# Mutations of a minibinder against a Leptospira GatB/YqeY domain-containing protein

A tyrosine, set on a helix among charged and polar neighbours, was the most distinctive residue of the site on the target, a GatB/YqeY domain-containing protein from Leptospira. All structures and binding outcomes described here were predicted by a model, and none was measured.

Target sequence: MTLQETISSDLKTALKAKDEIVLGTLRLIKAEIQYELTKTGASELTDTAVMQILKINYKRRKDTALEYDKANRPDLSSKELEEAEIIVRYIPKEVSEEEIGKATEEAILELNAAGPQDMGKVMGKVMAKFKGQNIDGSKVSSLVKQALSAR

Starting binder, 68 residues: GDEDEISEEEVVRIVKQARKELKSIDFRDLPGGSPDARVVRRYLERLIEEFVAFFYDFLELAREARRQ

Folding the sequences together gives this model.
């Protein structure tokens, strides 16, 4: 089942169970998916695209909760965190730095990368290896830069 | 005209404009680090999220009614 299909199925389950916080949270995520489909004209989103929506919405809620705490509104913070805990269930575990490091060295060897001028090629190869997975592009960029600078 | 029905394309246009204006105002003009300024920005962002959800719920119901 795709991530989009899993979310739709769990939304129906939450409705039947009258689980208001799960229902409300997944309703907002479904709406963001529908908004993206309208923007692009697509009939369906890839798991990668849905994962990006989930990650953005998760981070937003975590950041918002911190701001509500600073504003002395723990009631609002608590709700944001509850929604974040639901969203994170659908976000796959992040590719480890060890895996990124290994993929970086493999890409450098395969491309005969010699230094920082090859940054784009190496980045492209590493990102392609983990297509569809939860990978942090900033971590990849940092590790690739570090690996190429050591040469 | 009489707005009995808002298209998906119009909702995307409205939401894009609202998000653009929220970014362009940029709460840097409020006291830096102010919890109230950041709370207001996040509140407005949440209202946009809820509007989108309301629209697609409404659209789904309207389409279902027409299929009957």
């Amino acid at each position: 089942m795709t991530l989009q299909e899993t979310i739709s199925s769990d939304l129906k389950t939450a409705l039947k169970a009258k689980d208001e916080i799960v229902l409300g949270t997944l309703r907002l995520i479904k709406a963001e998916i529908q908004y993206e489909l309208t923007k692009t004209g697509a009939s369906e989103l890839t798991d990668t695209a849905v994962m990006q929506i989930l990650k953005i919405n998760y981070k937003r809620r975590k950041d918002t909760a911190l701001e509500y705490d600073k504003a002395n509104r723990p009631d609002l913070s608590s709700k944001e965190l509850e929604e974040a805990e639901i969203i994170v269930r659908y976000i796959p575990k992040e590719v480890s730095e060890e895996e990124i490091g290994k993929a970086t060295e493999e890409a450098i060897l395969e491309l005969n990368a010699a230094g920082p001028q090859d940054m784009g090629k190496v980045m492209g190869k590493v990102m392609a290896k983990f297509k569809g997975q939860n990978i942090d592009g900033s971590k990849v960029s940092s590790l690739v830069k570090q690996a190429l600078s050591a040469r | 005209g009489d707005e009995d029905e808002i298209s998906e394309e119009e909702v995307v246009r409205i939401v894009k404009q609202a998000r653009k204006e929220l970014k362009s105002i940029d709460f840097r003009d409020l006291p830096g680090g102010s919890p109230d300024a950041r709370v207001v920005r996040r509140y407005l962002e949440r209202l946009i999220e809820e509007f989108v959800a309301f629209f697609y719920d409404f659209l789904e119901l309207a389409r279902e009614a027409r299929r009957q």

Two binder helices met the target around that tyrosine, Tyr35. Binder Val12 and Val15 in helix 1 and Val52 and Tyr56 in helix 2 lay against it, while binder Arg19, Arg38, Arg46, Glu49, Glu50, Asp57 and Glu60 formed salt bridges across the site. Every mutation was made in the binder, and each variant was compared with the best design up to that point, called the template.

## 1. Glu8Phe, Val12Tyr, Pro31Ala, Tyr56Phe

It was through Glu8Phe, Val12Tyr, Pro31Ala and Tyr56Phe that the binder was first modified, and its predicted affinity rose. In helix 1, position 8 exchanged a hydrogen bond and packing with target Thr38 for packing against target Gln34. Binder Tyr12 kept the valine's contacts with target Tyr35, Thr38 and Lys39, and loop position 31 had no lasting contact in either form.

Binder Phe56 lost the hydrogen bonds to target Thr38 and the Gln34 backbone, but its ring stayed against Gln34 and Tyr35 and also reached Ala31. Elsewhere, binder Asp57 gained a salt bridge to target Lys30. Aromatic packing may have suited this patch better than hydrogen bonding, although no mutation was isolated. The variant became the template.

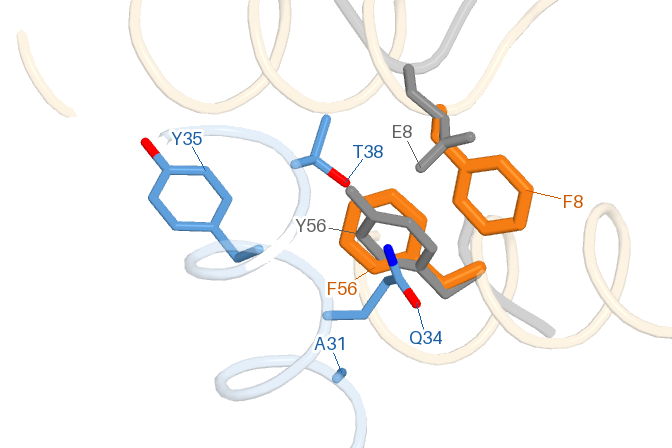
Tyr56Phe and Glu8Phe are shown with target Ala31, Gln34, Tyr35 and Thr38, with old side chains gray, new ones orange and target residues blue. Only one of the repeated predictions is pictured each time, with dashes for its possible hydrogen bonds; a bond that most other predictions lack is treated as absent in the text.

## 2. Phe56Gln

The Phe56Gln mutant looked like a large step backward in predicted binding. The phenylalanine had covered target Ala31, Gln34 and Tyr35, whereas the glutamine variant could not be placed reliably on the target. A flexible, polar amide probably could not replace the ring's broad nonpolar surface. The template was retained.

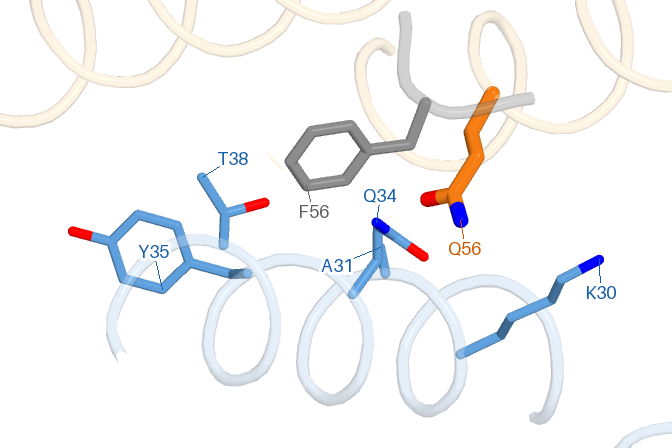
Phe56Gln is shown with target Lys30, Ala31, Gln34, Tyr35 and Thr38.

## 3. Glu49Val, Glu50Ile, Asp57Glu

Versus the template, the variant with Glu49Val, Glu50Ile and Asp57Glu was predicted to bind far worse. In helix 2, Glu49 had paired with target Arg60 and Arg61, and binder Asp57 with target Arg27 and Lys30, while binder Glu50 only grazed target Leu28. No dependable complex emerged, and the variant was dropped. Replacing two acids with hydrophobic side chains plausibly left the target's arginines short of countercharge.

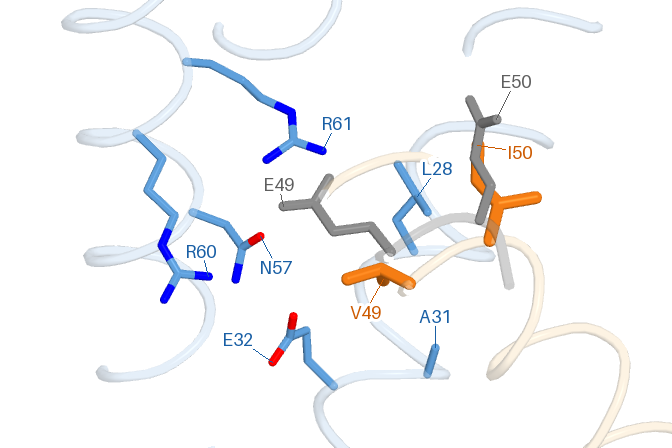
Glu49Val and Glu50Ile are shown with target Leu28, Ala31, Glu32, Asn57, Arg60 and Arg61.

## 4. Lys20Arg

The binder with Lys20Arg was comparable to the template in predicted affinity. Neither side chain at this helix 1 position engaged the target consistently, and the positive charge was conserved, which probably accounted for the result. The mutation was not carried forward.

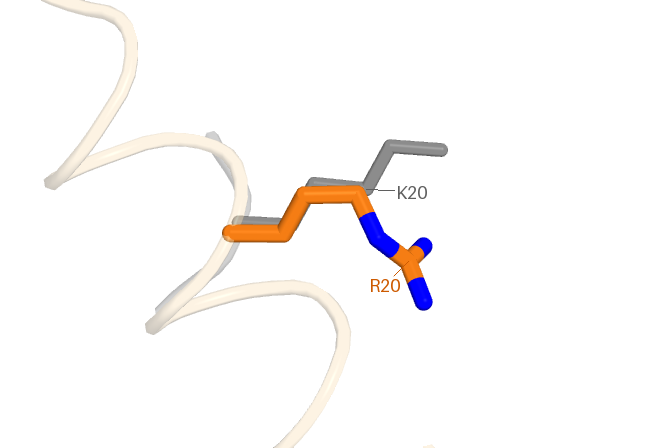
Lys20Arg is shown, with no target residue near enough to be drawn.

## 5. Tyr12Glu, Asp57Glu, Glu60Thr

The binder was modified through Tyr12Glu, Asp57Glu and Glu60Thr, and its computed affinity fell sharply. The variant, which had no well-defined placement, lacked both the ring that had rested on target Tyr35, Thr38 and Lys39 and the helix 2 acid at position 60 that had paired with target Lys30. Position 57 kept its charge. Lost packing or the lost salt bridge could have been responsible, and the template stood.

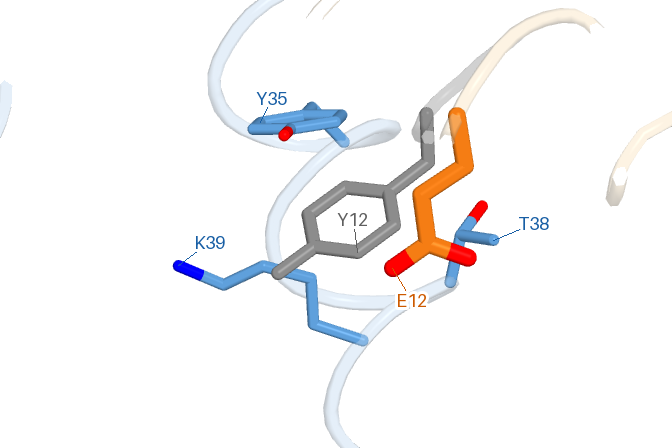
Tyr12Glu is shown with target Tyr35, Thr38 and Lys39.

## 6. Glu9Tyr, Val15Asn, Ala53Gly, Phe56Ile

The mutant with Glu9Tyr, Val15Asn, Ala53Gly and Phe56Ile looked like a major setback in modelled binding. Binder positions 9 and 15 still met target Thr38 and Tyr35, respectively. Binder Gly53 lost a faint contact with target Leu28, and binder Ile56 reached target Ala31 and Gln34 but no longer Tyr35. Binder Val52 also came away from target Ala31, and binder Asp57 from target Lys30. Loss of the ring at 56, perhaps compounded by a helix-loosening glycine, was a likely cause. None of the mutations was kept.

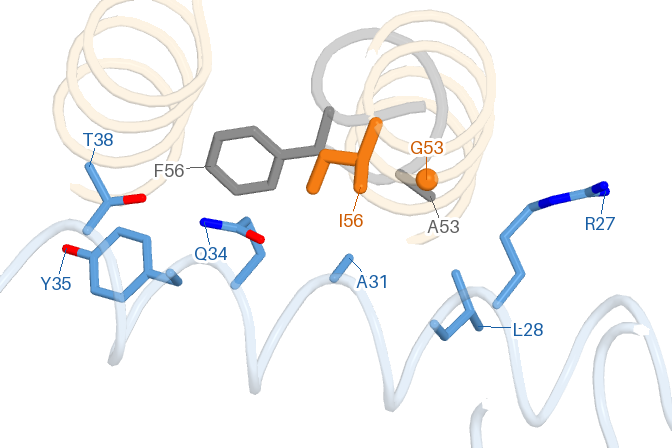
Phe56Ile and Ala53Gly are shown with target Arg27, Leu28, Ala31, Gln34, Tyr35 and Thr38.

## 7. Phe27Ala, Tyr43Leu, Asp57Glu

Relative to the template, the variant with Phe27Ala, Tyr43Leu and Asp57Glu was predicted to bind better. Position 27 in helix 1 had no stable target contact before or after. In helix 2, Leu43 brushed target Tyr68, as the tyrosine had, and also Leu76. Binder Glu57 kept the salt bridge to target Arg27 but not that to Lys30.

Binder Arg38 lost its bridge to target Glu67, while binder Arg42 was no longer close to target Arg60 and Arg61. Reduced repulsion may have helped, but the contacts did not clearly explain the gain. This variant became the template, which suggested that Asp57Glu had not been the main liability in variants 3 and 5.

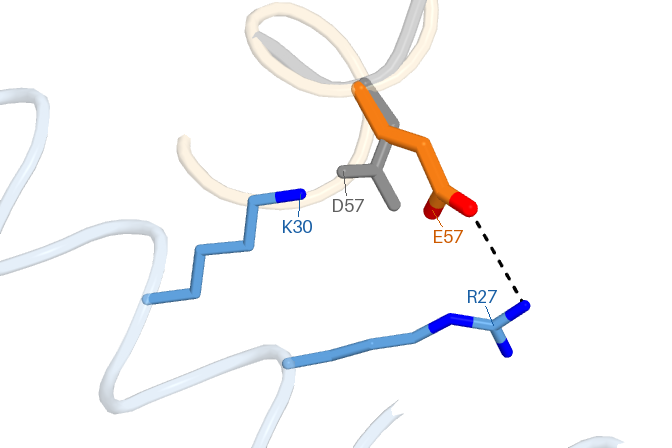
Asp57Glu is shown with target Arg27 and Lys30.

## 8. Lys16Asp, Lys20Arg, Ala37Gly

The binder with Lys16Asp, Lys20Arg and Ala37Gly was predicted to be far weaker than the template. Position 16 in helix 1 only skimmed target Tyr35 in either form, and binder positions 20 and 37 made no persistent contact. The changes lay elsewhere: binder Arg19, Glu49 and Val52 lost their interactions with target Glu32, Arg61 and Ala31, respectively, although binder Arg38 regained its bridge to target Glu67. Aspartate and glycine are poor helix formers and may have unsettled the scaffold. The variant was discarded.

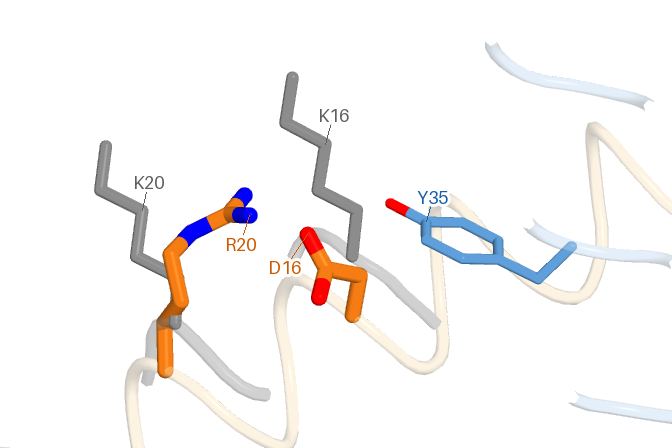
Lys16Asp and Lys20Arg are shown with target Tyr35.

## 9. Lys16Asp

When the binder was modified through Lys16Asp alone, its predicted affinity fell steeply. This mutation could therefore have accounted for the preceding result. Contact with target Tyr35 remained marginal and did not explain the loss. Possible causes were a less stable helix 1 or a charge reversal that was unfavorable at longer range. The template kept Lys16.

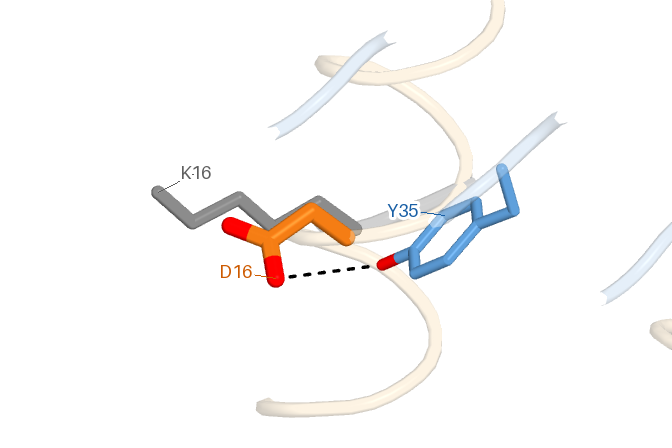
Lys16Asp is shown with target Tyr35.

## 10. Val52Ala

The Val52Ala mutant looked like an improvement in predicted binding. In helix 2, the valine had pressed against target Ala31, which the alanine only just reached, so added contact at this position was not the explanation. Alanine favors helices more than β-branched valine does, and its smaller size may have let neighbouring side chains settle against the target. The variant became the template.

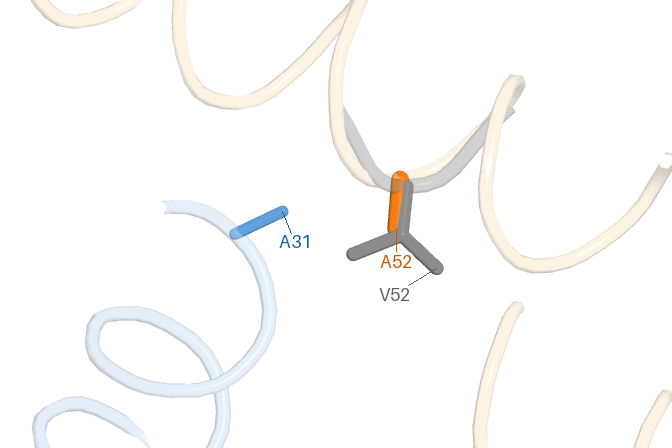
Val52Ala is shown with target Ala31.

## 11. Pro35Trp, Arg46Tyr, Glu50Arg, Glu60Arg

Versus the template, the variant with Pro35Trp, Arg46Tyr, Glu50Arg and Glu60Arg, all in helix 2, was computed to bind far worse. Binder position 35 shifted from target Ala71 to Glu67 and Lys70. Binder Tyr46 lay against target Lys79, giving up the arginine's salt bridges to target Glu80 and Glu83. Binder Arg50 took over contacts with target Leu28 and Glu83 but sat near the positive Lys79.

At binder position 60, a salt bridge to target Lys30 became a meeting of like charges, and binder Glu57 lost its bridge to target Arg27. Poorer charge matching probably outweighed the new contacts. The template was unchanged.

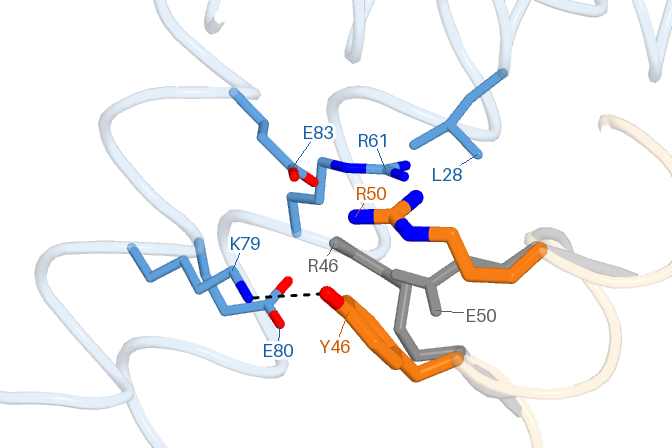
Arg46Tyr and Glu50Arg are shown with target Leu28, Arg61, Lys79, Glu80 and Glu83.

## 12. Val15Met, Lys16Leu, Val39Trp, Phe56Gln

The binder with Val15Met, Lys16Leu, Val39Trp and Phe56Gln was a much weaker predicted candidate than the template. There, binder Val15 and Lys16 both rested on target Tyr35, binder Val39 on target Tyr68, and binder Phe56 on target Ala31, Gln34 and Tyr35. The variant found no convincing position and was rejected. Because Phe56Gln had been very damaging alone, little could be inferred about the other mutations.

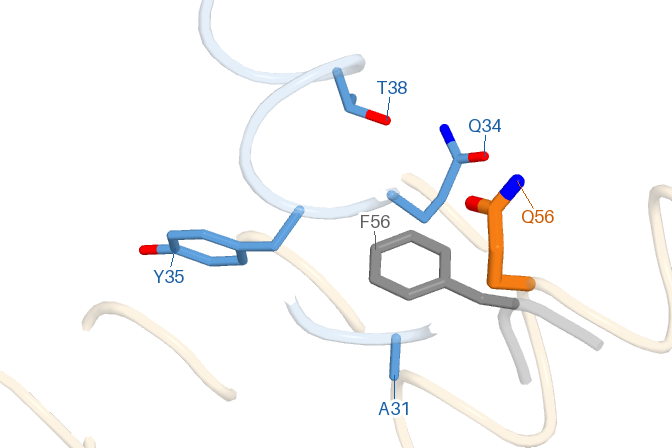
Phe56Gln is shown with target Ala31, Gln34, Tyr35 and Thr38, with the variant overlaid on the template's pose.

## 13. Phe8Lys, Ala53Asp, Glu60Gln

It was through Phe8Lys, Ala53Asp and Glu60Gln that the binder was next altered, and its expected affinity dropped greatly. The mutations removed the ring against target Gln34 and the charge paired with target Lys30. They also put a carboxylate where binder Ala53 had lightly met target Arg27, Leu28 and Ala31, possibly too confined a spot for it to stay hydrated. The variant's placement was too uncertain to yield new contacts, and it was not adopted.

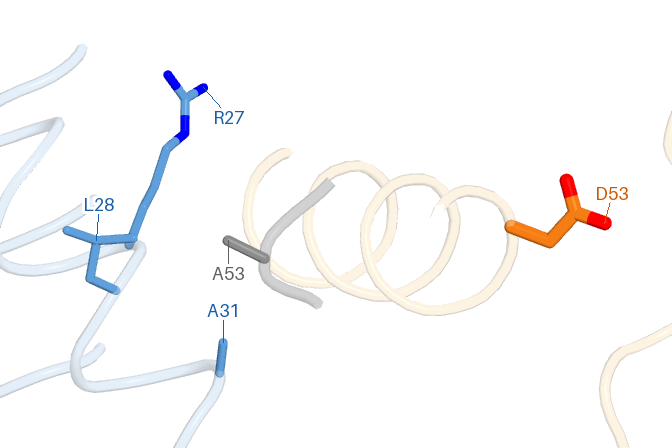
Ala53Asp is shown with target Arg27, Leu28 and Ala31, with the variant overlaid on the template's pose.

## 14. Tyr12Asn, Arg38Gln, Leu43Phe, Ala53Ile

The mutant with Tyr12Asn, Arg38Gln, Leu43Phe and Ala53Ile looked like a long step backward in the prediction. Binder Tyr12 had spanned target Tyr35, Thr38 and Lys39, binder Arg38 had leaned on target Glu67, and binder Leu43 and Ala53 had made only light contacts. No reliable arrangement was obtained. Lost aromatic surface at 12 or crowding at 43 and 53 could have contributed. The template remained.

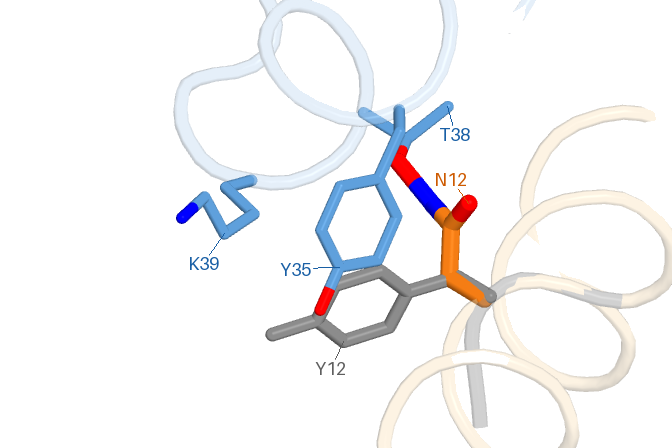
Tyr12Asn is shown with target Tyr35, Thr38 and Lys39.

## 15. Tyr12Trp, Pro35Met, Arg46Lys

Compared with the template, the variant with Tyr12Trp, Pro35Met and Arg46Lys was predicted to bind far worse. It could not be positioned with confidence, although two mutations were conservative. Tryptophan may have been too bulky beside target Tyr35, and lysine may not have bridged target Glu80 and Glu83 as arginine's broad guanidinium group had. Loss of the proline against target Ala71 was another possible cause. The variant was set aside.

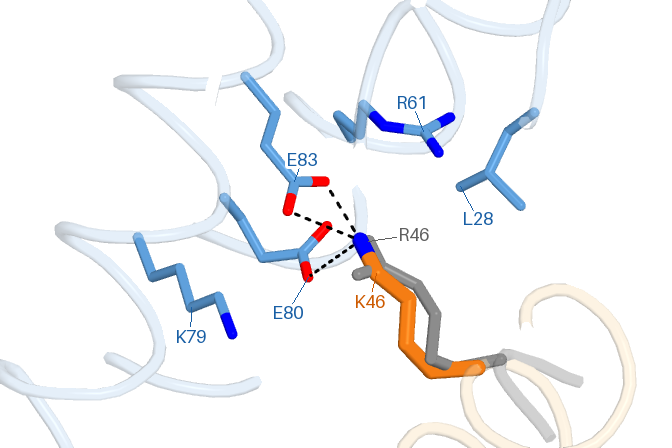
Arg46Lys is shown with target Leu28, Arg61, Lys79, Glu80 and Glu83.

## 16. Phe8Tyr, Arg46Tyr, Ala53Met, Glu60Pro

The binder with Phe8Tyr, Arg46Tyr, Ala53Met and Glu60Pro was modelled as far weaker than the template, and its placement was unresolved. Position 8 merely gained a hydroxyl, but the side chains that had paired with target Glu80, Glu83 and Lys30 were gone. Methionine may also have crowded target Arg27, Leu28 and Ala31, and proline may have distorted binder helix 2. The template was retained.

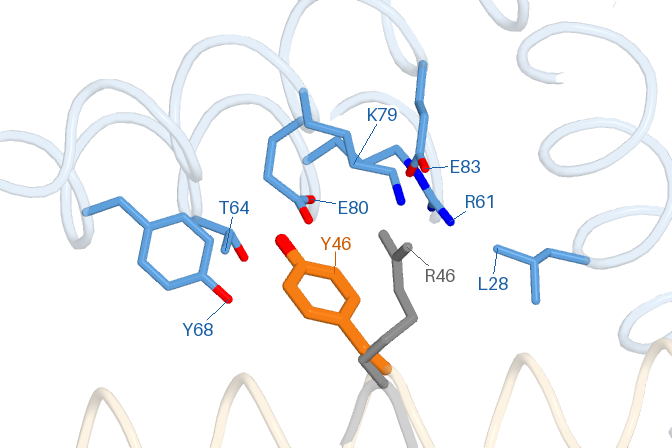
Arg46Tyr is shown with target Leu28, Arg61, Tyr68, Lys79, Glu80 and Glu83, with the variant overlaid on the template's pose.

## The resulting design and the target's preferences

Variant 10 was the best overall, with a confidently modelled interface and far better predicted binding than the starting design. It carried Glu8Phe, Val12Tyr, Phe27Ala, Pro31Ala, Tyr43Leu, Val52Ala, Tyr56Phe and Asp57Glu.

Final sequence: GDEDEISFEEVYRIVKQARKELKSIDARDLAGGSPDARVVRRLLERLIEEFAAFFFEFLELAREARRQ

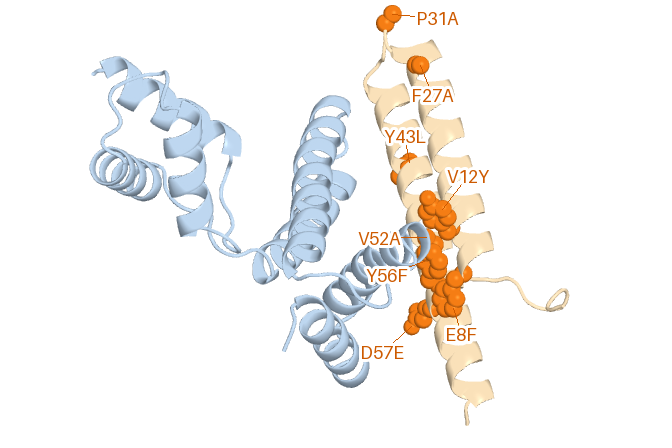
The final complex is shown with the target pale blue, the binder pale orange and side chains that differ from the start as orange spheres.

The predictions favored aromatic and nonpolar cover for target Ala31, Gln34, Tyr35 and Thr38, supplied by binder Phe8, Tyr12, Val15 and Phe56. Single mutations supported phenylalanine over glutamine at 56, alanine over valine at 52 and lysine over aspartate at 16. Around this patch, the favored design matched charges: binder Arg19 with target Glu32, binder Arg46 with target Glu80 and Glu83, binder Glu49 with target Arg60 and Arg61, and binder Glu57 and Glu60 with target Arg27 and Lys30, respectively. Binder Pro35, Arg38, Val39 and Arg42 extended the interface along the target helix from Thr64 to Ala71.

The predictions most clearly disfavored glutamine at binder position 56 and aspartate at 16. On the weaker evidence of combined mutations, they also argued against replacing binder Tyr12, Ala53 or Arg46, removing the acids at 49 and 60, and introducing glycine or proline into helix 2.